# Substitutions in a nanobody designed against Cas4

The starting design was a 120-residue nanobody (VHH) modelled against the bacterial CRISPR-associated exonuclease Cas4. Every structure and binding effect described here came from computational prediction, and none was measured.

Target sequence: MFTEDDFILISALQHYIYCPRQCGLIHVDDVWNENLFTVRGQILHDKVDTDTYETRGDVKTVRGLRIHSFNYGIVGRCDVVEFKRINKEGDSGFHRNDSEEVLPVEFKSGEPKEDISDKVQLCAQVLCLEEMLSTQISKGMFFYGKIRRRNPIEIDDELRNQTEQVIASVREIVSSKTVPTAEYSAKCRNCSLIDICQPKALNKRKLKNYISGLYTA

Starting nanobody, numbered sequentially rather than by an antibody scheme: EVQLVESGGGLVQPGGSLRLSCTTSTSIFVFYEMGWYRQAPGKQRELVASITRVGLTDYADSMKGRFTISRDNARNTVFLEMNNLTTEDTAVYYCNANLGKDPDDEDEYWGQGTQVTVSS

This is the structural model for those sequences.
């Protein structure tokens, strides 16, 4: 359905959930043409190669897998994808696509607590993997490295629907080439937005101060 | 300061329904992720449901299908509709407002709580 020219980054989904204006500032104004072009060129060359797996027991692990979906028009990267052979009586062969359970694993630092934005990102990765590998994936995994804990998440219909809604919302922002006007307030001041919003406000203020300084000093 | 005022708690029989409301005194409601938490006697406070500023919802597994969180930004109000209540749902329910993922969240607010009691 979508072409590579239409792809949006999976990371934009999390930025949108946090703040639609942040999503616009990052993905419309400063990076969307160059970053998307570079990522689009890489899609055609990225494949999962069974010869490059790290194998431990019946689990093969691929790290840093680049992923995409033409159906949803998204592109991104998985930290880890695990492929586990599903043993069946009488199974005479092993094929990654035929008898493998596919599990994307997202690495987390800090507390073992996911929010909906983490789940949407993981779900978007699942949508890509399902398309790329022609399979169904019912679960994703968060891994908390500090305490070495794995936390599985169901990729159910509700999460899929919410992820699709977020994808559509981000696409509208990017395709309109219009940064959403948020009611910015002091509430954006003390959080991760401050680096993005403050640099743009600071740049305008720095320019005004620079011009004023030319006439007073 | 954000003040959160819960209402709608009370006594209900098993299988019954309640609708909790949480209203804030501030016009900055639209910037907050809102949530409902609960704490039963002798247990830790647990998430029941949350709703982001863009309307995405998340539920604890035991509440899926029975509880619905929603928000009305025009009235600075978040709701929790609770259906098919059981005695295990008896707890104090707290409204929560926060600005997101900061683990040192200095801009997080809690209501005083409203008692929900489910007994036959």
């Amino acid at each position: 359905m979508f072409t590579e020219d239409d792809f949006i980054l999976i990371s934009a989904l999390q930025h949108y959930i946090y703040c639609p204006r942040q999503c616009g500032l990052i993905h419309v104004d400063d990076v969307w043409n160059e970053n998307l072009f570079t990522v689009r060129g890489q899609i055609l060359h990225d494949k999962v190669d069974t010869d490059t797996y790290e194998t431990r027991g019946d689990v093969k692990t691929v790290r840093g897998l680049r992923i995409h979906s033409f159906n949803y028009g998204i592109v991104g990267r998985c930290d880890v994808v695990e492929f586990k052979r599903i043993n069946k009586e009488g199974d005479s062969g092993f094929h990654r696509n035929d008898s493998e359970e596919v599990l994307p694993v997202e690495f987390k630092s800090g507390e073992p607590k996911e929010d909906i934005s983490d789940k949407v990102q993981l779900c978007a990765q699942v949508l890509c993997l399902e398309e790329m590998l022609s399979t169904q994936i019912s679960k994703g995994m968060f891994f908390y490295g500090k305490i070495r804990r794995r936390n599985p998440i169901e990729i159910d219909d509700e999460l899929r629907n919410q992820t699709e809604q977020v994808i559509a919302s981000v696409r509208e922002i990017v395709s309109s080439k219009t940064v959403p006007t948020a009611e910015y307030s002091a509430k954006c001041r003390n959080c991760s937005l401050i680096d993005i919003c403050q640099p743009k406000a600071l740049n305008k203020r720095k320019l005004k101060n620079y011009i004023s300084g030319l006439y007073t000093a | 300061e954000v003040q959160l005022v819960e209402s709608g708690g009370g006594l209900v029989q098993p299988g019954g329904s309640l609708r909790l409301s949480c209203t804030t005194s501030t016009s900055i409601f639209v910037f907050y992720e809102m949530g409902w938490y609960r704490q039963a006697p002798g247990k830790q406070r647990e998430l029941v449901a949350s709703i982001t500023r863009v309307g995405l919802t998340d539920y604890a597994d035991s509440m899926k299908g029975r509880f619905t969180i929603s928000r009305d930004n025009a009235r600075n109000t978040v709701f929790l509709e609770m259906n098919n209540l059981t005695t295990e749902d008896t707890a104090v329910y707290y409204c929560n407002a926060n600005l997101g993922k900061d683990p040192d969240d200095e801009d997080e607010y809690w209501g005083q709580g409203t008692q929900v009691t489910v007994s036959s």

The nanobody sat on the target mainly through CDR2. Its Thr52, Arg53 and Val54 lay along the target stretch from Tyr16 to Pro20, while its Leu56 nestled among target Ile17, Ile116, Gln162 and Val166. Salt bridges joined binder Asp58 to target Lys119, framework Lys64 to target Asp156, and CDR3 Lys101 to target Asp118.

## Step 1: Tyr32→Phe/Thr57→Asp

Tyr32→Phe in CDR1, together with Thr57→Asp in CDR2, ranked worse than the starting design. Tyr32 had made no stable contact, whereas Thr57 had formed a backbone hydrogen bond to target Gln162. The variant could not be placed reliably, so its contacts were unknown. A new carboxylate near target Glu158 may have been unfavorable, but the two substitutions were not separated.

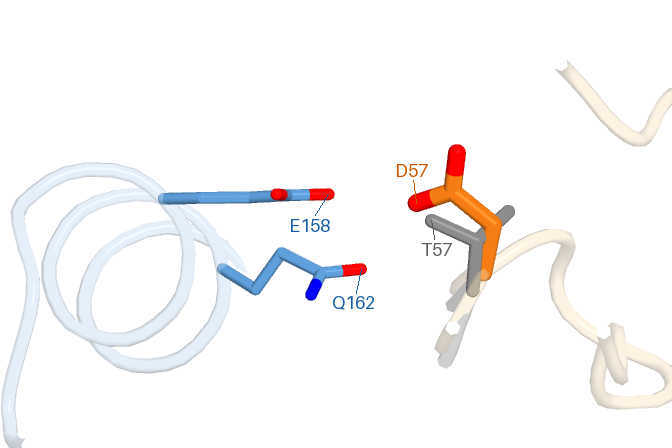
Thr57→Asp overlaid on the earlier pose near target Glu158 and Gln162, with the old side chain gray, the new one orange and target residues blue. Only one of the repeated predictions is pictured each time, with dashes for its possible hydrogen bonds; the text goes by what most predictions agree on, which may be fewer bonds.

## Step 2: Val54→Phe/Leu99→Val

Pairing Val54→Phe in CDR2 with Leu99→Val in CDR3 was inferior to the start by the score. Val54 had rested against target Tyr16 and Pro20, and Leu99 had only grazed target Tyr18. No dependable binding mode emerged, and either the larger ring or the shorter aliphatic side chain could have been responsible.

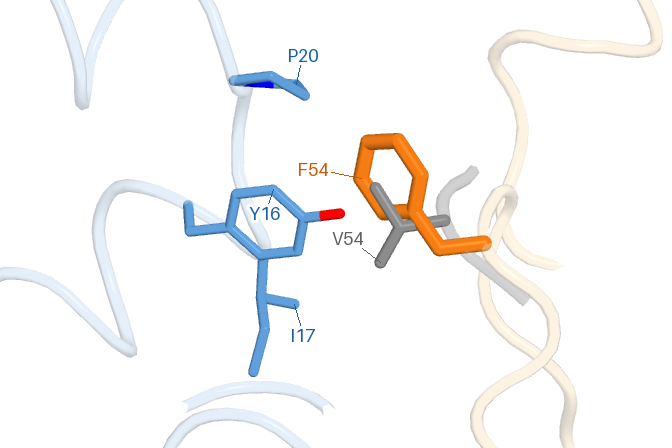
Val54→Phe beside target Tyr16, Ile17 and Pro20.

## Step 3: Val54→Phe

On its own, Val54→Phe also ranked worse than the start, again with an uncertain pose. The phenylalanine was therefore enough to do harm. The surface formed by target Tyr16 and Pro20 probably had room for a compact valine but not for an aromatic ring.

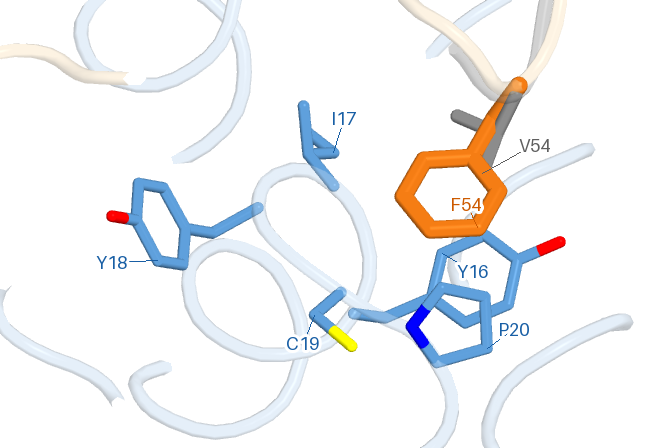
Val54→Phe overlaid on the earlier pose, along target Tyr16 through Pro20.

## Step 4: Leu56→Val

The CDR2 substitution Leu56→Val ranked below the starting design. Leucine had touched target Ile17, Ile116, Gln162 and Val166, a largely hydrophobic pocket between helices. With valine, the model found no convincing placement. Valine keeps the nonpolar character but is a carbon shorter, so it may have failed to reach across the pocket.

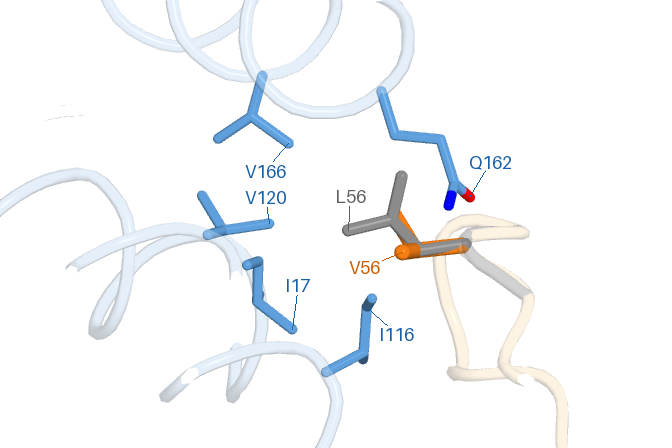
Leu56→Val overlaid on the earlier pose among target Ile17, Ile116, Val120, Gln162 and Val166.

## Step 5: Leu56→Phe

Leu56→Phe was likewise inferior to the start by the score. Its pose was too doubtful to show what replaced the leucine contacts. Since a smaller and a larger hydrophobic residue had both lost ground, the pocket appeared to select for shape as well as hydrophobicity.

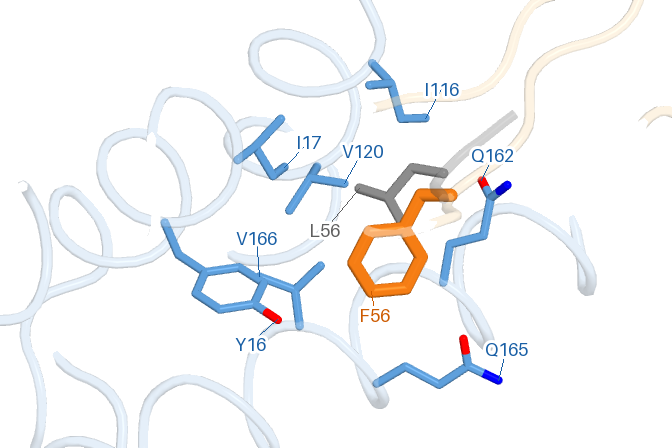
Leu56→Phe surrounded by target residues including Ile17, Ile116, Gln162 and Val166.

## Step 6: Leu56→Tyr/Asp58→Asn

The double CDR2 substitution Leu56→Tyr/Asp58→Asn ranked worse than the start. Near the leucine pocket, Asp58 had leaned on target Ile116 and paired with target Lys119. The variant had no trustworthy pose. Tyrosine may have crowded the pocket, and neutral asparagine cannot form a salt bridge, but their individual costs remained unknown.

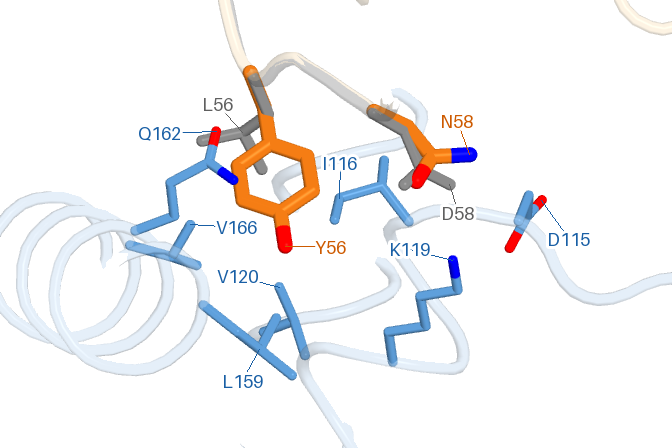
Leu56→Tyr/Asp58→Asn overlaid on the earlier pose near target Ile116, Lys119, Gln162 and Val166.

## Step 7: Thr52→Ile

With Thr52→Ile in CDR2, the design ranked worse, leaving the starting sequence as the best design so far. Threonine had lain against target Ile17, and the isoleucine variant could not be positioned with confidence. Although isoleucine is chemically a reasonable partner for that residue, the added bulk or the missing hydroxyl may have disturbed the loop.

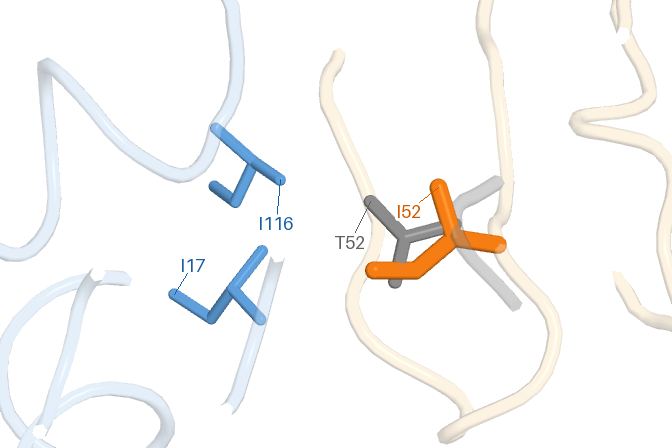
Thr52→Ile next to target Ile17 and Ile116.

## Step 8: Val30→Asp/Gly100→Lys

Val30→Asp in CDR1, combined with Gly100→Lys in CDR3, ranked far better than the start, and both were carried forward. Val30 had lacked a consistent partner, but Asp30 formed a salt bridge with target Lys187. Gly100 had only brushed target Tyr18, whereas Lys100 lay against that residue and paired with target Asp115.

The nanobody also shifted. Its Ile28 and Phe31 met target Leu193 and its Leu99 met target Ser192, while its Lys101 lost the bridge to target Asp118. Complementary charges on both loops plausibly helped, though the gain could not be assigned to either substitution or separated from the movement.

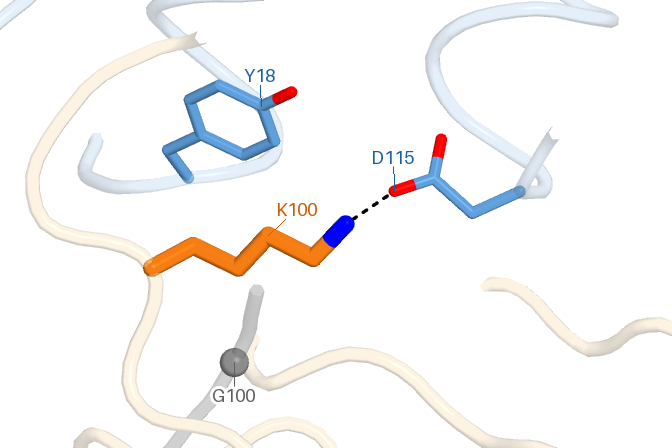
Gly100→Lys with target Tyr18 and Asp115.

## Step 9: Phe29→Asp

Adding Phe29→Asp in CDR1 proved superior by the score to the step 8 design, and it was kept. Neither side chain held a steady contact with the target, so the effect seemed indirect. The pose moved again, bringing binder Tyr32 against target Ile17 and Tyr18 and into a hydrogen bond with target Asp115. In exchange, binder Ile28 and Phe31 left target Leu193, and binder Arg53 stopped packing against target Tyr18. Replacing an aromatic residue with a charged one may have changed how CDR1 settled.

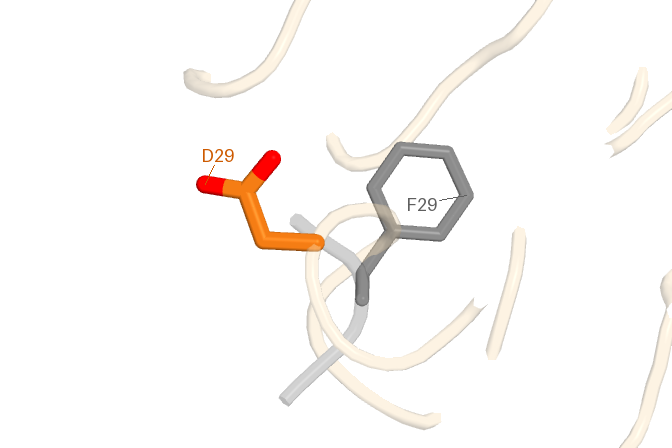
Phe29→Asp, with no target residue close enough to be drawn.

## Step 10: Tyr32→Leu/Asp107→Gly

Against the step 9 design, Tyr32→Leu in CDR1 plus Asp107→Gly in CDR3 ranked worse. Leu32 still touched target Tyr18 but lost the tyrosine's contacts with target Ile17 and Asp115, including the hydrogen bond. Binder position 107 had no lasting contact before or after. That made the lost tyrosine the likelier cause, although glycine could also have loosened CDR3.

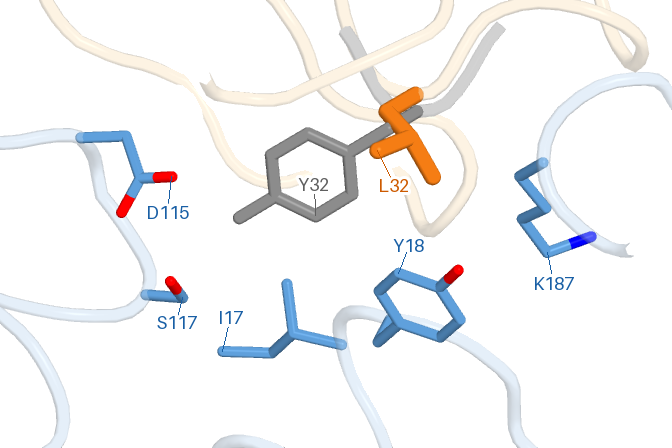
Tyr32→Leu with target Ile17, Tyr18, Asp115, Ser117 and Lys187.

## Step 11: Asp29→Thr/Tyr32→Asn

The CDR1 pair Asp29→Thr/Tyr32→Asn was inferior by the score to the best design so far. In a shifted pose, Thr29 skimmed target Ser185, where aspartate had had no partner, and Asn32 retained only the contact with target Tyr18. Asparagine can form hydrogen bonds, but it probably lacked the length to reach target Asp115. The change at position 29 may have contributed too.

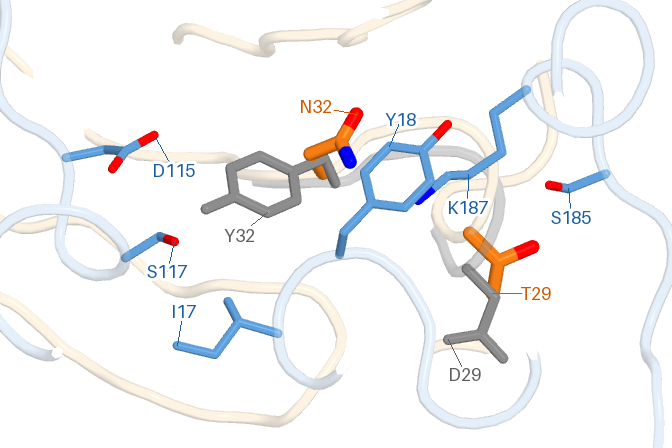
Asp29→Thr/Tyr32→Asn near target Ile17, Tyr18, Asp115 and Ser185.

## Step 12: Pro103→Trp

Pro103→Trp in CDR3 ranked about level with the step 9 design and was not retained. Proline had scarcely reached target Lys113, while tryptophan spread over target Gln14, His15 and Tyr18. Binder Leu99 and Lys101 gained contacts with target Ala186 and Asn190, respectively, but binder Asp29 came close to the similarly charged target Glu183. Repulsion may have offset the extra packing, although the contacts alone did not settle this.

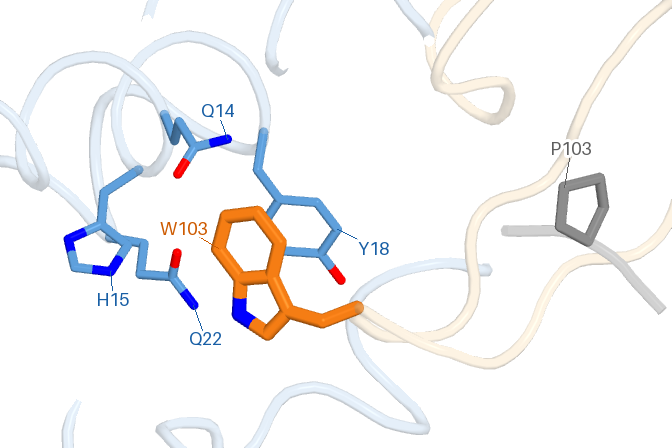
Pro103→Trp near target Gln14, His15, Tyr18 and Gln22, with the old binder overlaid on the new pose.

## Step 13: Leu56→Arg

Back in CDR2, Leu56→Arg ranked far worse than the best design so far. Leucine had still occupied the pocket of target Ile17, Ile116, Gln162 and Val166, and the arginine variant yielded no reliable pose. A long, charged side chain would probably both fit poorly and pay a heavy price for shedding water in such nonpolar surroundings.

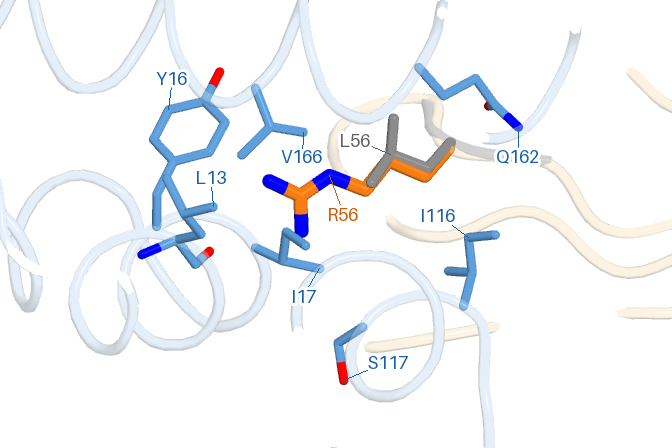
Leu56→Arg overlaid on the earlier pose among target residues including Ile17, Ile116, Gln162 and Val166.

## Step 14: Glu33→Ile

Glu33→Ile in CDR1 ranked better than the step 9 design and was carried forward. The glutamate had held its negative charge close to target Asp115. Isoleucine made an uncharged contact with that residue, and binder Lys101 gained a salt bridge to it. The benefit probably came from removing repulsion and letting an existing lysine pair with the aspartate.

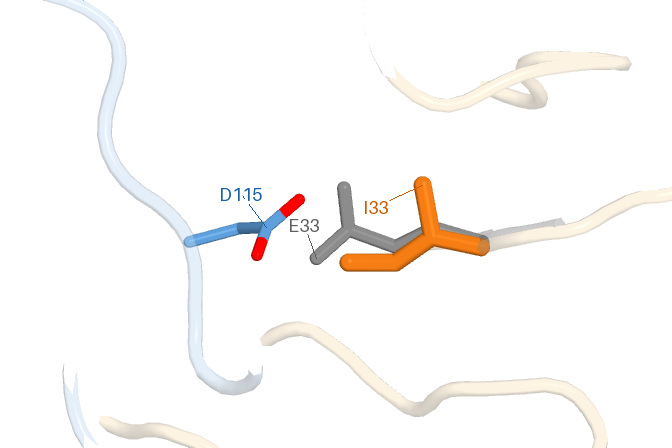
Glu33→Ile beside target Asp115.

## Step 15: Lys100→Met

Lys100→Met in CDR3 left the ranking essentially unchanged from step 14, so lysine stayed. By then Lys100 no longer bridged to target Asp115 and instead rested on target Asn190, as methionine also did. In this pose, a long, flexible side chain apparently served with or without a charge.

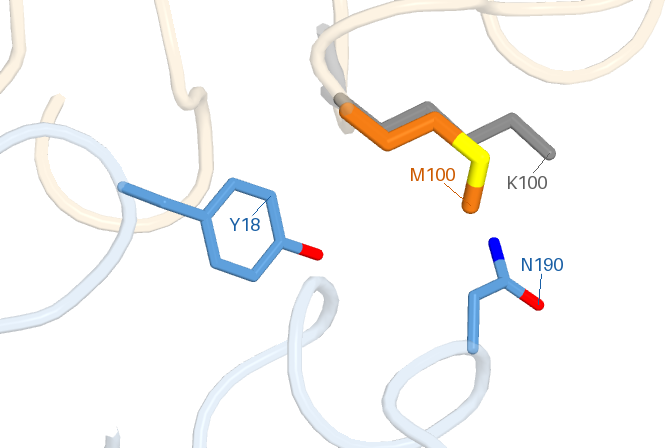
Lys100→Met with target Tyr18 and Asn190.

## The final design and what this target favors

The best design overall came from step 14 and carried Phe29→Asp/Val30→Asp/Glu33→Ile/Gly100→Lys. It ranked far better than the start, with a confidently predicted interface.

Final sequence: EVQLVESGGGLVQPGGSLRLSCTTSTSIDDFYIMGWYRQAPGKQRELVASITRVGLTDYADSMKGRFTISRDNARNTVFLEMNNLTTEDTAVYYCNANLKKDPDDEDEYWGQGTQVTVSS

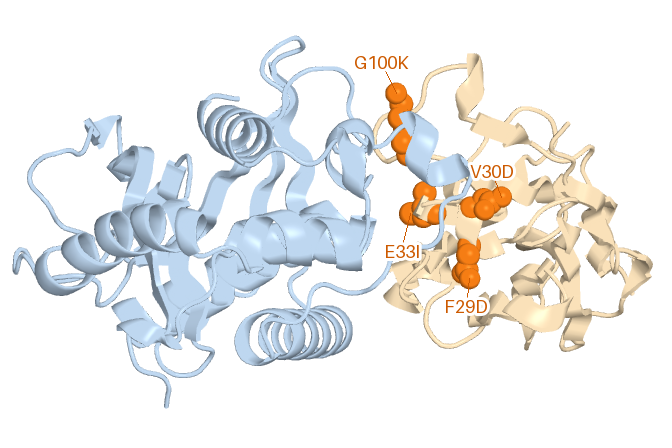
The whole final complex, with the target pale blue, the binder pale orange and side chains that differ from the start as orange spheres.

The predictions favored keeping the original CDR2: threonine at 52 against target Ile17, compact valine at 54 by target Tyr16 and Pro20, and leucine at 56 in the hydrophobic pocket. Salt bridges from binder Asp58 to target Lys119 and from binder Lys64 to target Asp156 accompanied this core, although neither was tested alone.

Around target Asp115, they favored a tyrosine at binder position 32 that could both pack and hydrogen-bond, and a neutral isoleucine at 33, with binder Lys101 pairing with target Asp115 and Asp118. Aspartate at 29 seemed to help indirectly. Binder Asp30 and Lys100 helped when introduced together, but ended up touching target Ala186 and Asn190 without their initial salt bridges, and methionine did about as well at 100.

The predictions argued against extra bulk at binder positions 52 and 54, a shorter, aromatic or especially positively charged residue at 56, an acidic side chain at 33 facing target Asp115, and probably a smaller replacement for binder Tyr32.